# Designing a minibinder against a Chryseobacterium PCC domain protein

The target was a PCC domain-containing protein from an unclassified Chryseobacterium, possibly just one domain of it.

Target sequence: MKIIELLPLNYIRFMDANSFRGDFWSARKIENSYLISIKEKSSLKDALTDFIISQKITTGKIVGVGSIKDVLLRFKNPGTKKHFNVKFNAKNMTANISGSVCNIDESPILELNVTFDEEHYAMAGDLLDAKILNKGEFFLHPLNTQIIYFNNDNDRFLS

The starting minibinder had 68 residues: MLEIEVFLDDGDKTISREEYYAALAIAAAVLYKLKGIDLEDEDDFQYLADNFQIVFDEEDGTITIKEI

The predicted pose of the binder on its target:
């Protein structure tokens, strides 16, 4: 019994420092990136928005895969001046999702694209939202790099 | 059962004639991508007519295509 209590406690503390949870997601930080699991029946938009706010991510690139339904896409038709939304209930489709996230002044912006794998046809589009049918797995790489300012502080080194 | 809804992004429920035909073109493109249905193919057009219901809801400004 002597060695069990030391190892589990230290191991748990390390995992908690790199583990995060929200109402719609759980995540693990690996180096400078996040592995994000989005819960079944969750809105993809709500989950990713909540995640980027909670982790104070200003910009980032995201890729992911999951089974989704209630897909909402945006289409621009060159023959009109207005955008159209398309909603469809494709089931049993694996979605590949990629794009950018941005949170400036607590106003999250998601610019996502989706590709669906079908045996004979592939569909791609601007993804506004979807419901996770099973579990969505996402990888997010933050681009929260230092912004280089040309101001008086930088001029001190150059002047 | 496939169901496709097309509507204006800004929530405007009034669709002009030009916007209506643009929405139909988008729905056709989605059908092609999801089901391989090509509306310029006579057999595919007949398949659509036999197996789908197309409804325009003027009050909601929504075109719905629903597999029967």
């Amino acid at each position: 019994m002597k060695i069990i209590e030391l190892l589990p406690l230290n191991y748990i503390r390390f995992m908690d420092a790199n583990s995060f949870r929200g109402d719609f997601w759980s995540a693990r930080k690996i180096e400078n990136s996040y592995l994000i699991s989005i819960k079944e029946k969750s809105s993809l938009k709500d989950a990713l928005t909540d995640f980027i706010i909670s982790q104070k991510i200003t910009t980032g690139k995201i890729v992911g895969v999951g089974s989704i339904k209630d897909v909402l896409l945006r289409f621009k038709n060159p023959g009109t001046k207005k955008h159209f939304n398309v909603k469809f209930n494709a089931k049993n489709m694996t979605a590949n999702i990629s794009g950018s996230v941005c949170n400036i002044d607590e106003s999250p912006i998601l610019e996502l694209n989706v590709t669906f794998d079908e045996e004979h046809y592939a569909m791609a589009g601007d993804l506004l939202d979807a419901k996770i049918l099973n579990k969505g797995e996402f990888f997010l790489h933050p681009l929260n790099t230092q912004i280089i300012y040309f101001n008086n502080d930088n001029d001190r080194f150059l002047s | 059962m496939l169901e496709i809804e097309v509507f204006l992004d800004d929530g405007d429920k009034t669709i002009s004639r030009e916007e209506y035909y643009a929405a139909l073109a988008i729905a056709a493109a989605v059908l092609y991508k999801l089901k391989g249905i090509d509306l310029e193919d006579e057999d595919d057009f007949q398949y659509l007519a036999d197996n789908f219901q197309i409804v325009f809801d003027e009050e909601d400004g929504t075109i719905t295509i629903k597999e029967i």

The site centred on a target strand running from Lys82 to Phe88, together with neighbouring strands and loops. The binder's first strand paired with it through backbone hydrogen bonds, while the binder's first helix lay across target Phe75, Phe84, Phe88, Met93, Tyr121 and Met123.

All structures and binding outcomes here were computed, not measured at the bench. Each round mutated the parent sequence, meaning the best design up to that point.

1. With Phe7Leu, the binder was predicted to perform far below the parent sequence. Binder Phe7 had rested against target Asn85 and paired with its backbone. The variant could not be placed reliably, which suggested that leucine offered too little surface at this strand position.

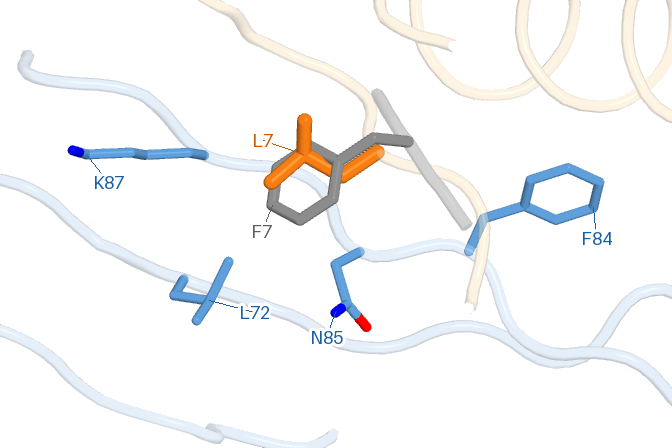
Phe7Leu is shown with the old side chain gray, the new one orange, and target Leu72, Phe84, Asn85 and Lys87 blue. In every panel, a dashed line is a polar contact in that particular model; the text goes by what most predictions agree on, which may be fewer bonds.

2. Following Leu2Met/Lys35Tyr, the binder was expected to bind less tightly. Its loop residue 2 only grazed the target before and after, while helix residue 35 exchanged a faint contact with target Tyr121 for packing against Lys91. These contacts did not explain the decline.

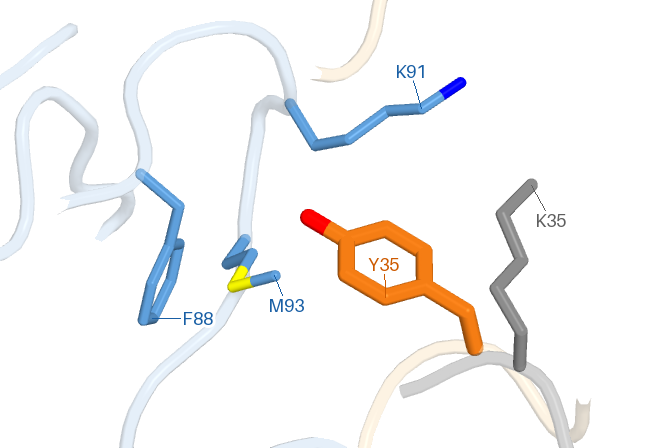
Lys35Tyr is shown near target Phe88, Lys91 and Met93.

3. Phe7Tyr/Leu8Gln, in the binder's first strand, strongly disfavored predicted binding. The pair added a hydroxyl to the ring beside target Asn85 and put a polar amide where leucine had touched target Lys82 and Phe84. No dependable complex emerged, and either mutation could have been responsible.

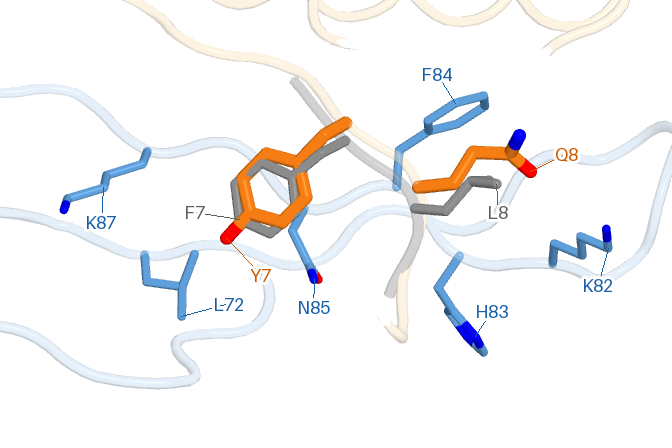
Phe7Tyr/Leu8Gln is shown with target Leu72, Lys82, Phe84, Asn85 and Lys87.

4. The binder with Asp9Glu/Leu34Asn was a far weaker predicted hit than the parent sequence. Its loop residue Asp9 had formed a salt bridge with target Arg74, and its helix residue Leu34 had nestled against target Phe88, Met93 and Met123. Asparagine plausibly suited that hydrophobic patch poorly, but the variant's placement was uncertain and the two effects were inseparable.

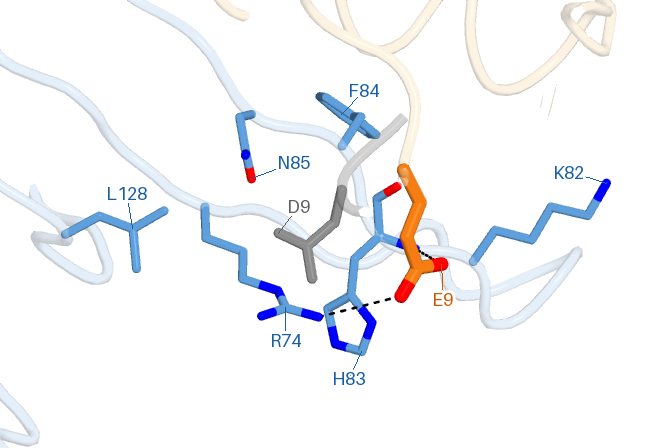
Asp9Glu is shown with target Arg74, Lys82, His83 and Asn85.

5. After Asp9Glu/Glu19Arg, computed affinity fell sharply relative to the parent sequence. Glu19, on the binder's helix, had formed a salt bridge with target Lys82 and touched Phe84. Arginine may have repelled that lysine, although there was no trustworthy structure to support this or to separate the mutations.

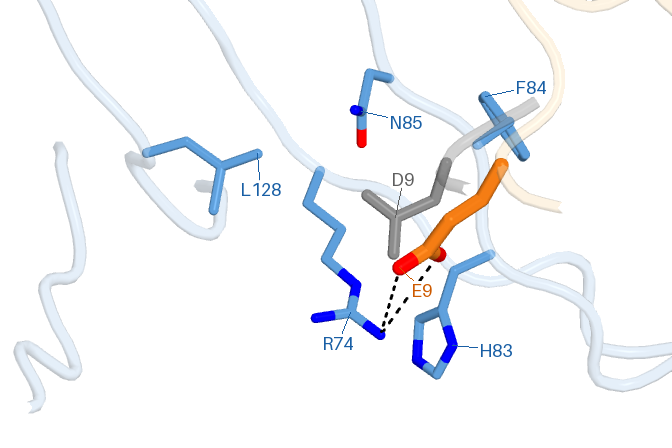
Asp9Glu is shown beside target Arg74, His83, Phe84 and Asn85.

6. With Glu5Tyr, the modelled binder greatly underperformed the parent sequence. This strand position kept its backbone hydrogen bond to target Lys87, and the new ring packed against that residue. The contacts therefore gave no clear reason for the loss.

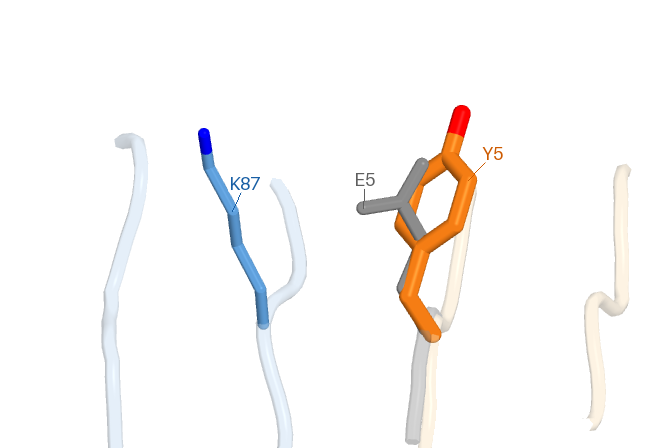
Glu5Tyr is shown beside target Lys87.

7. Following Asp10Glu, the binder was predicted to hold the target less tightly. The longer loop side chain brushed target Asn85 instead of Lys82, and binder Glu19 and Lys33 gained packing against target Lys82 and Ala122, respectively. Why this conservative mutation hurt remained unclear.

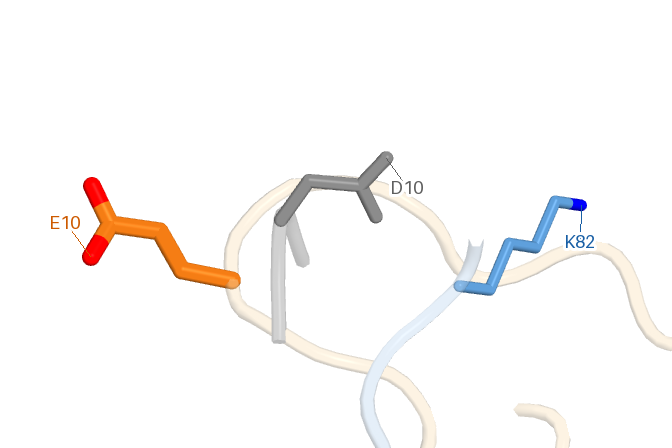
Asp10Glu is shown near target Lys82.

8. Leu2Ile/Leu8Glu heavily disfavored modelled binding. Binder Leu2 had been peripheral, whereas Leu8 had lain against target Lys82 and Phe84. A carboxylate beside that aromatic ring seemed the likelier problem, but this pair, which yielded no reliable complex, could not establish it.

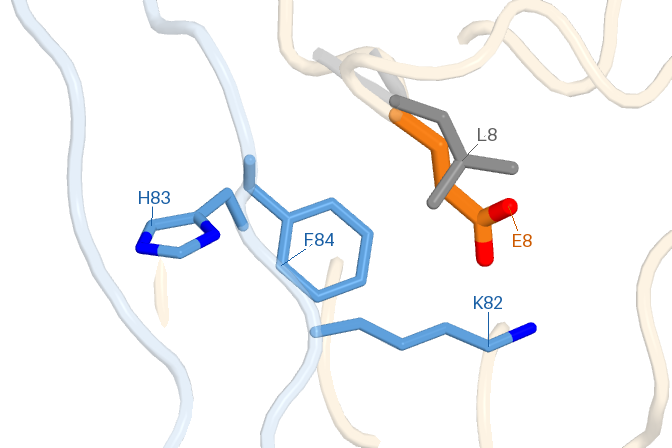
Leu8Glu is shown with target Lys82, His83 and Phe84.

9. The binder with Phe7Trp was a stronger predicted hit and became the parent sequence. Trp7 kept the backbone hydrogen bond and packing with target Asn85 and also reached Leu72 and Lys87. The broader indole probably helped by covering the leucine and the hydrocarbon part of the lysine. Elsewhere, binder Glu18 gained contact with target Thr80, while binder Asp12 lost its salt bridge to target Lys82.

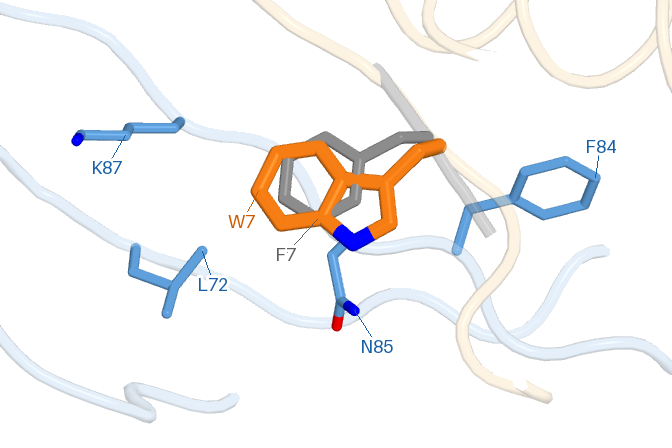
Phe7Trp is shown with target Leu72, Phe84, Asn85 and Lys87.

10. After Leu8Glu, predicted affinity dropped far below that of the new parent sequence. Binder residue 8 still touched target Phe84 but no longer packed against Lys82, and neighbouring binder Asp9 lost its packing against target Asn85. Glutamate formed no salt bridge with the lysine, so this spot appeared to favor a hydrophobic side chain despite the nearby positive charge.

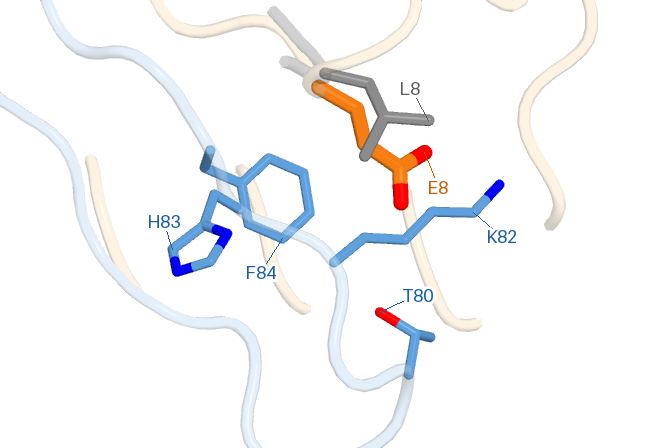
Leu8Glu is shown near target Thr80, Lys82, His83 and Phe84.

11. With Trp7Lys, the binder was computed to perform much worse than the parent sequence. The backbone hydrogen bond to target Asn85 survived, but packing against Leu72, Asn85 and Lys87 disappeared. Strand pairing apparently could not make up for the missing ring.

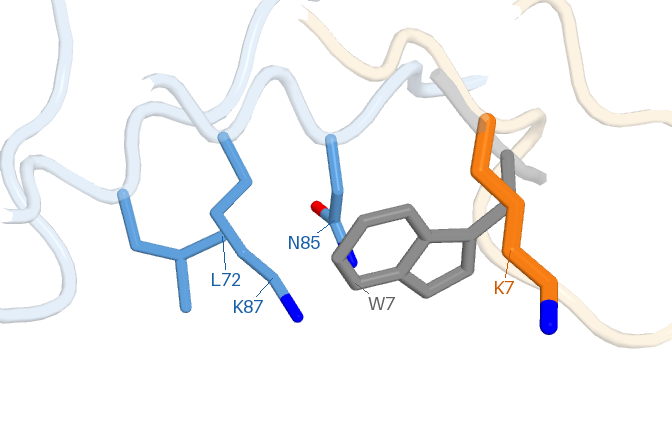
Trp7Lys is shown with target Leu72, Asn85 and Lys87.

12. Following Met1Arg/Glu18Phe, the binder was expected to bind more loosely. Its first residue kept a backbone hydrogen bond to target Asn89, and helix residue 18 extended its contact from target Thr80 to include Gly79. Neither observation accounted for the setback.

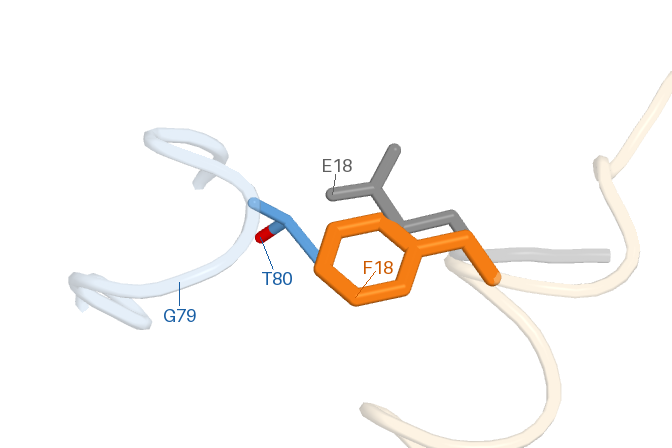
Glu18Phe is shown beside target Gly79 and Thr80.

13. Met1Ser/Trp7Gln strongly disfavored computed binding. Binder residue 1 lost its hydrogen bond to target Asn89, and Gln7 retained only the backbone link to target Asn85. The loss of indole packing echoed round 11, though serine may have contributed too.

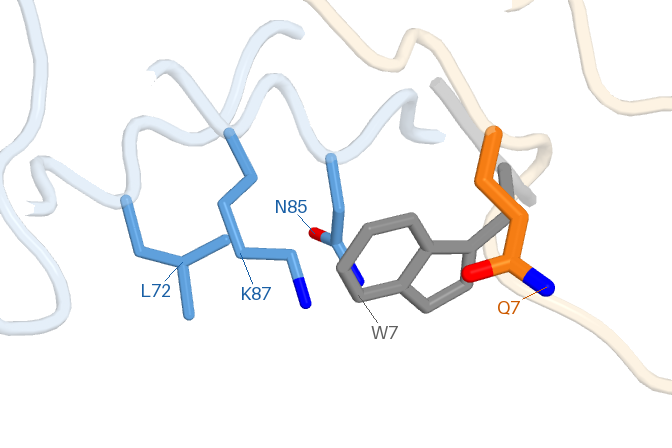
Trp7Gln is shown with target Leu72, Asn85 and Lys87.

14. The binder with Val6Tyr/Gly36Tyr was a much weaker predicted hit. Its strand residue Val6 had fitted against target Phe84 and Val86, while its loop residue Gly36 had skimmed target Tyr121. Tyrosine might have crowded the first site or strained the loop, but the variant had no convincing binding mode to inspect.

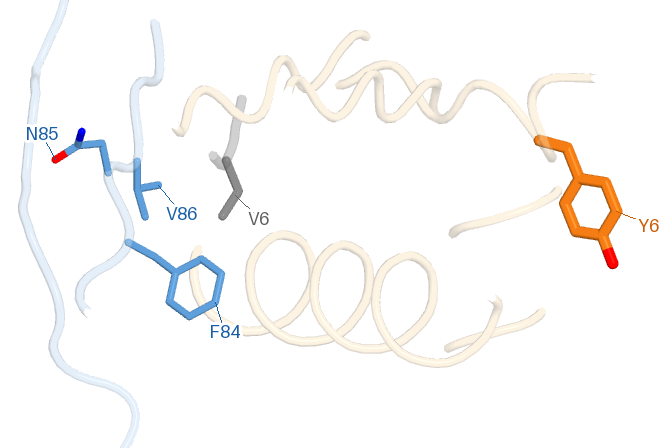
Val6Tyr, laid onto the earlier design's pose, is shown with target Phe84, Asn85 and Val86.

15. After Glu3Phe/Glu5Tyr, modelled affinity decreased steeply. The rings packed against target Asn89 and Lys87, respectively, but binder residue 3 lost its backbone-to-backbone hydrogen bond with Asn89, and binder Asp10 lost a salt bridge to target Lys82. Strand pairing may have suffered, although Glu5Tyr had already been very costly alone.

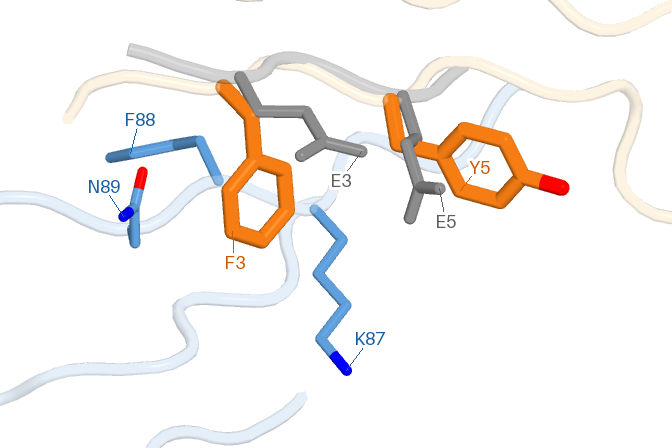
Glu3Phe/Glu5Tyr is shown with target Lys87, Phe88 and Asn89.

16. With Ala23Gly, the binder was predicted to perform about like the parent sequence, which was retained. Removing the methyl group left this helix position hardly in contact with target Phe84, suggesting that its packing had contributed little.

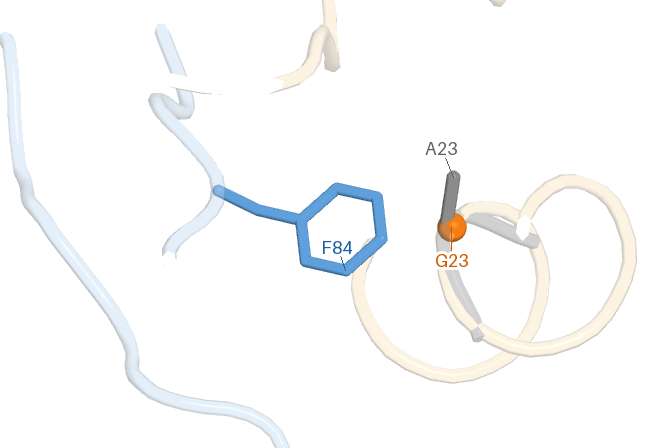
Ala23Gly is shown beside target Phe84.

17. Following Glu5Asn, the binder was expected to bind about as tightly as the parent sequence, and the mutation was not kept. The backbone hydrogen bond to target Lys87 persisted. Negative charge thus seemed dispensable here, so tyrosine's earlier penalty more likely reflected its bulk or aromatic character.

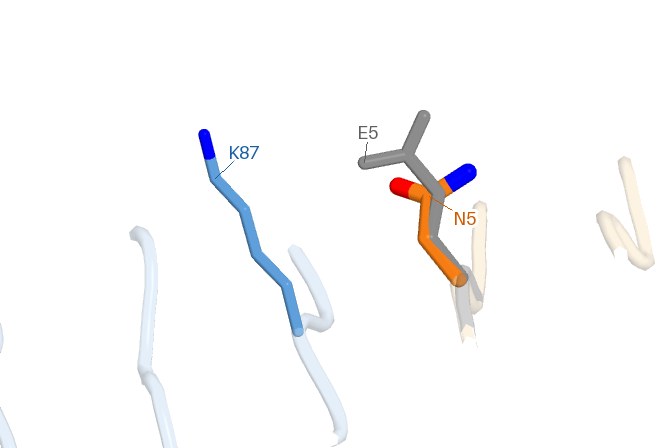
Glu5Asn is shown beside target Lys87.

18. Asp9Glu/Lys33Ala favored predicted binding, and both mutations entered the parent sequence. Binder Glu9 kept the salt bridge to target Arg74 and the backbone pairing with His83, lost a hydrogen bond to Asn85, and added packing against Arg74. On the helix, binder residue 33 gave up a hydrogen bond to the backbone of target Ala122 but now touched Tyr121 as well as Met123. Binder Glu19 and Ile26 also gained contact with target Thr80 and Val86, respectively. A longer acid and a smaller helix residue may have allowed a closer fit, but neither was tested alone. The result did suggest that the losses in rounds 4 and 5 owed more to Leu34Asn and Glu19Arg than to Asp9Glu, although the parent sequence had since changed.

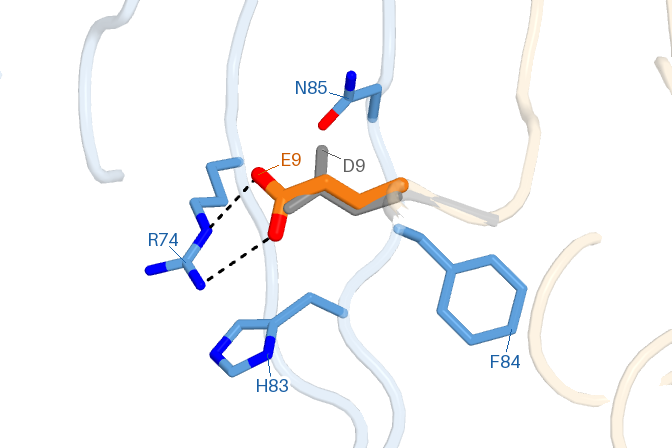
Asp9Glu is shown with target Arg74, His83, Phe84 and Asn85.

19. After Leu8Arg/Ala22Thr, computed affinity decreased relative to the parent sequence. Binder Arg8 still lay against target Lys82 and Phe84, while Thr22 on the binder's helix kept contact with Phe84 but lost target Asn77. Positive charge beside the lysine, or a β-branched residue in the helix, could have been the cause.

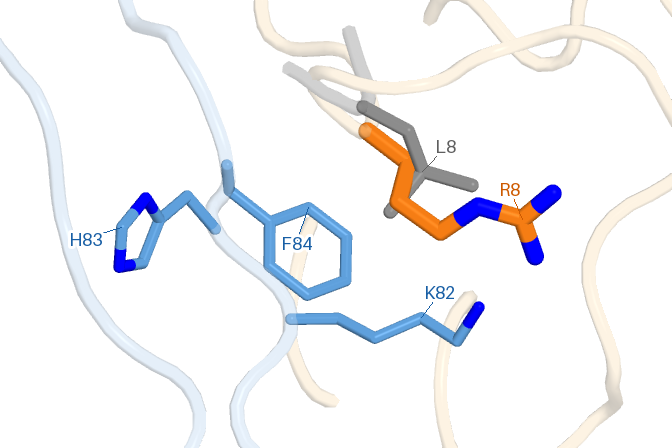
Leu8Arg is shown with target Lys82, His83 and Phe84.

The best design came from round 18. It carried Phe7Trp/Asp9Glu/Lys33Ala and was predicted, with a confidently modelled interface, to bind far better than the starting design.

Final sequence: MLEIEVWLEDGDKTISREEYYAALAIAAAVLYALKGIDLEDEDDFQYLADNFQIVFDEEDGTITIKEI

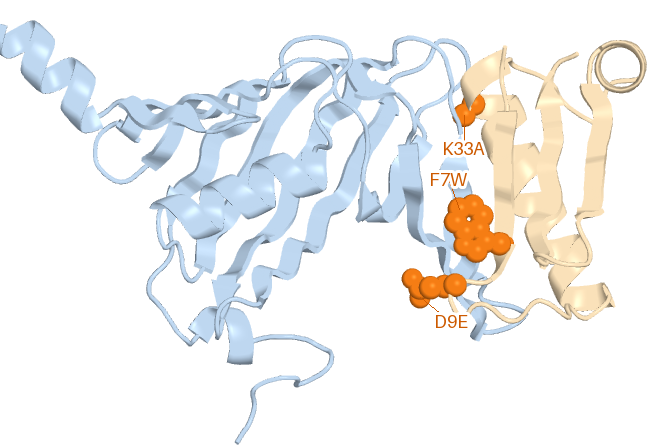
The whole final complex is shown with the target pale blue, the binder pale orange, and the side chains of Phe7Trp/Asp9Glu/Lys33Ala as orange spheres.

Overall, the predictions favored a binder whose residues 3, 5, 7 and 9 paired with the backbone of target Asn89, Lys87, Asn85 and His83. The clearest side-chain preferences were tryptophan at binder position 7, spanning target Leu72, Asn85 and Lys87, and leucine at position 8, against target Lys82 and Phe84. Position 5 accepted glutamate or asparagine. Glutamate at position 9, facing target Arg74, was favored together with alanine at position 33.

Paired mutations gave more tentative support for keeping a compact Val6, an acidic Glu19 near target Lys82, and a hydrophobic Leu34 against target Phe88 and Met93. The predictions argued against smaller or polar replacements at binder position 7, charged or polar residues at position 8, tyrosine at position 5 and glutamate at position 10.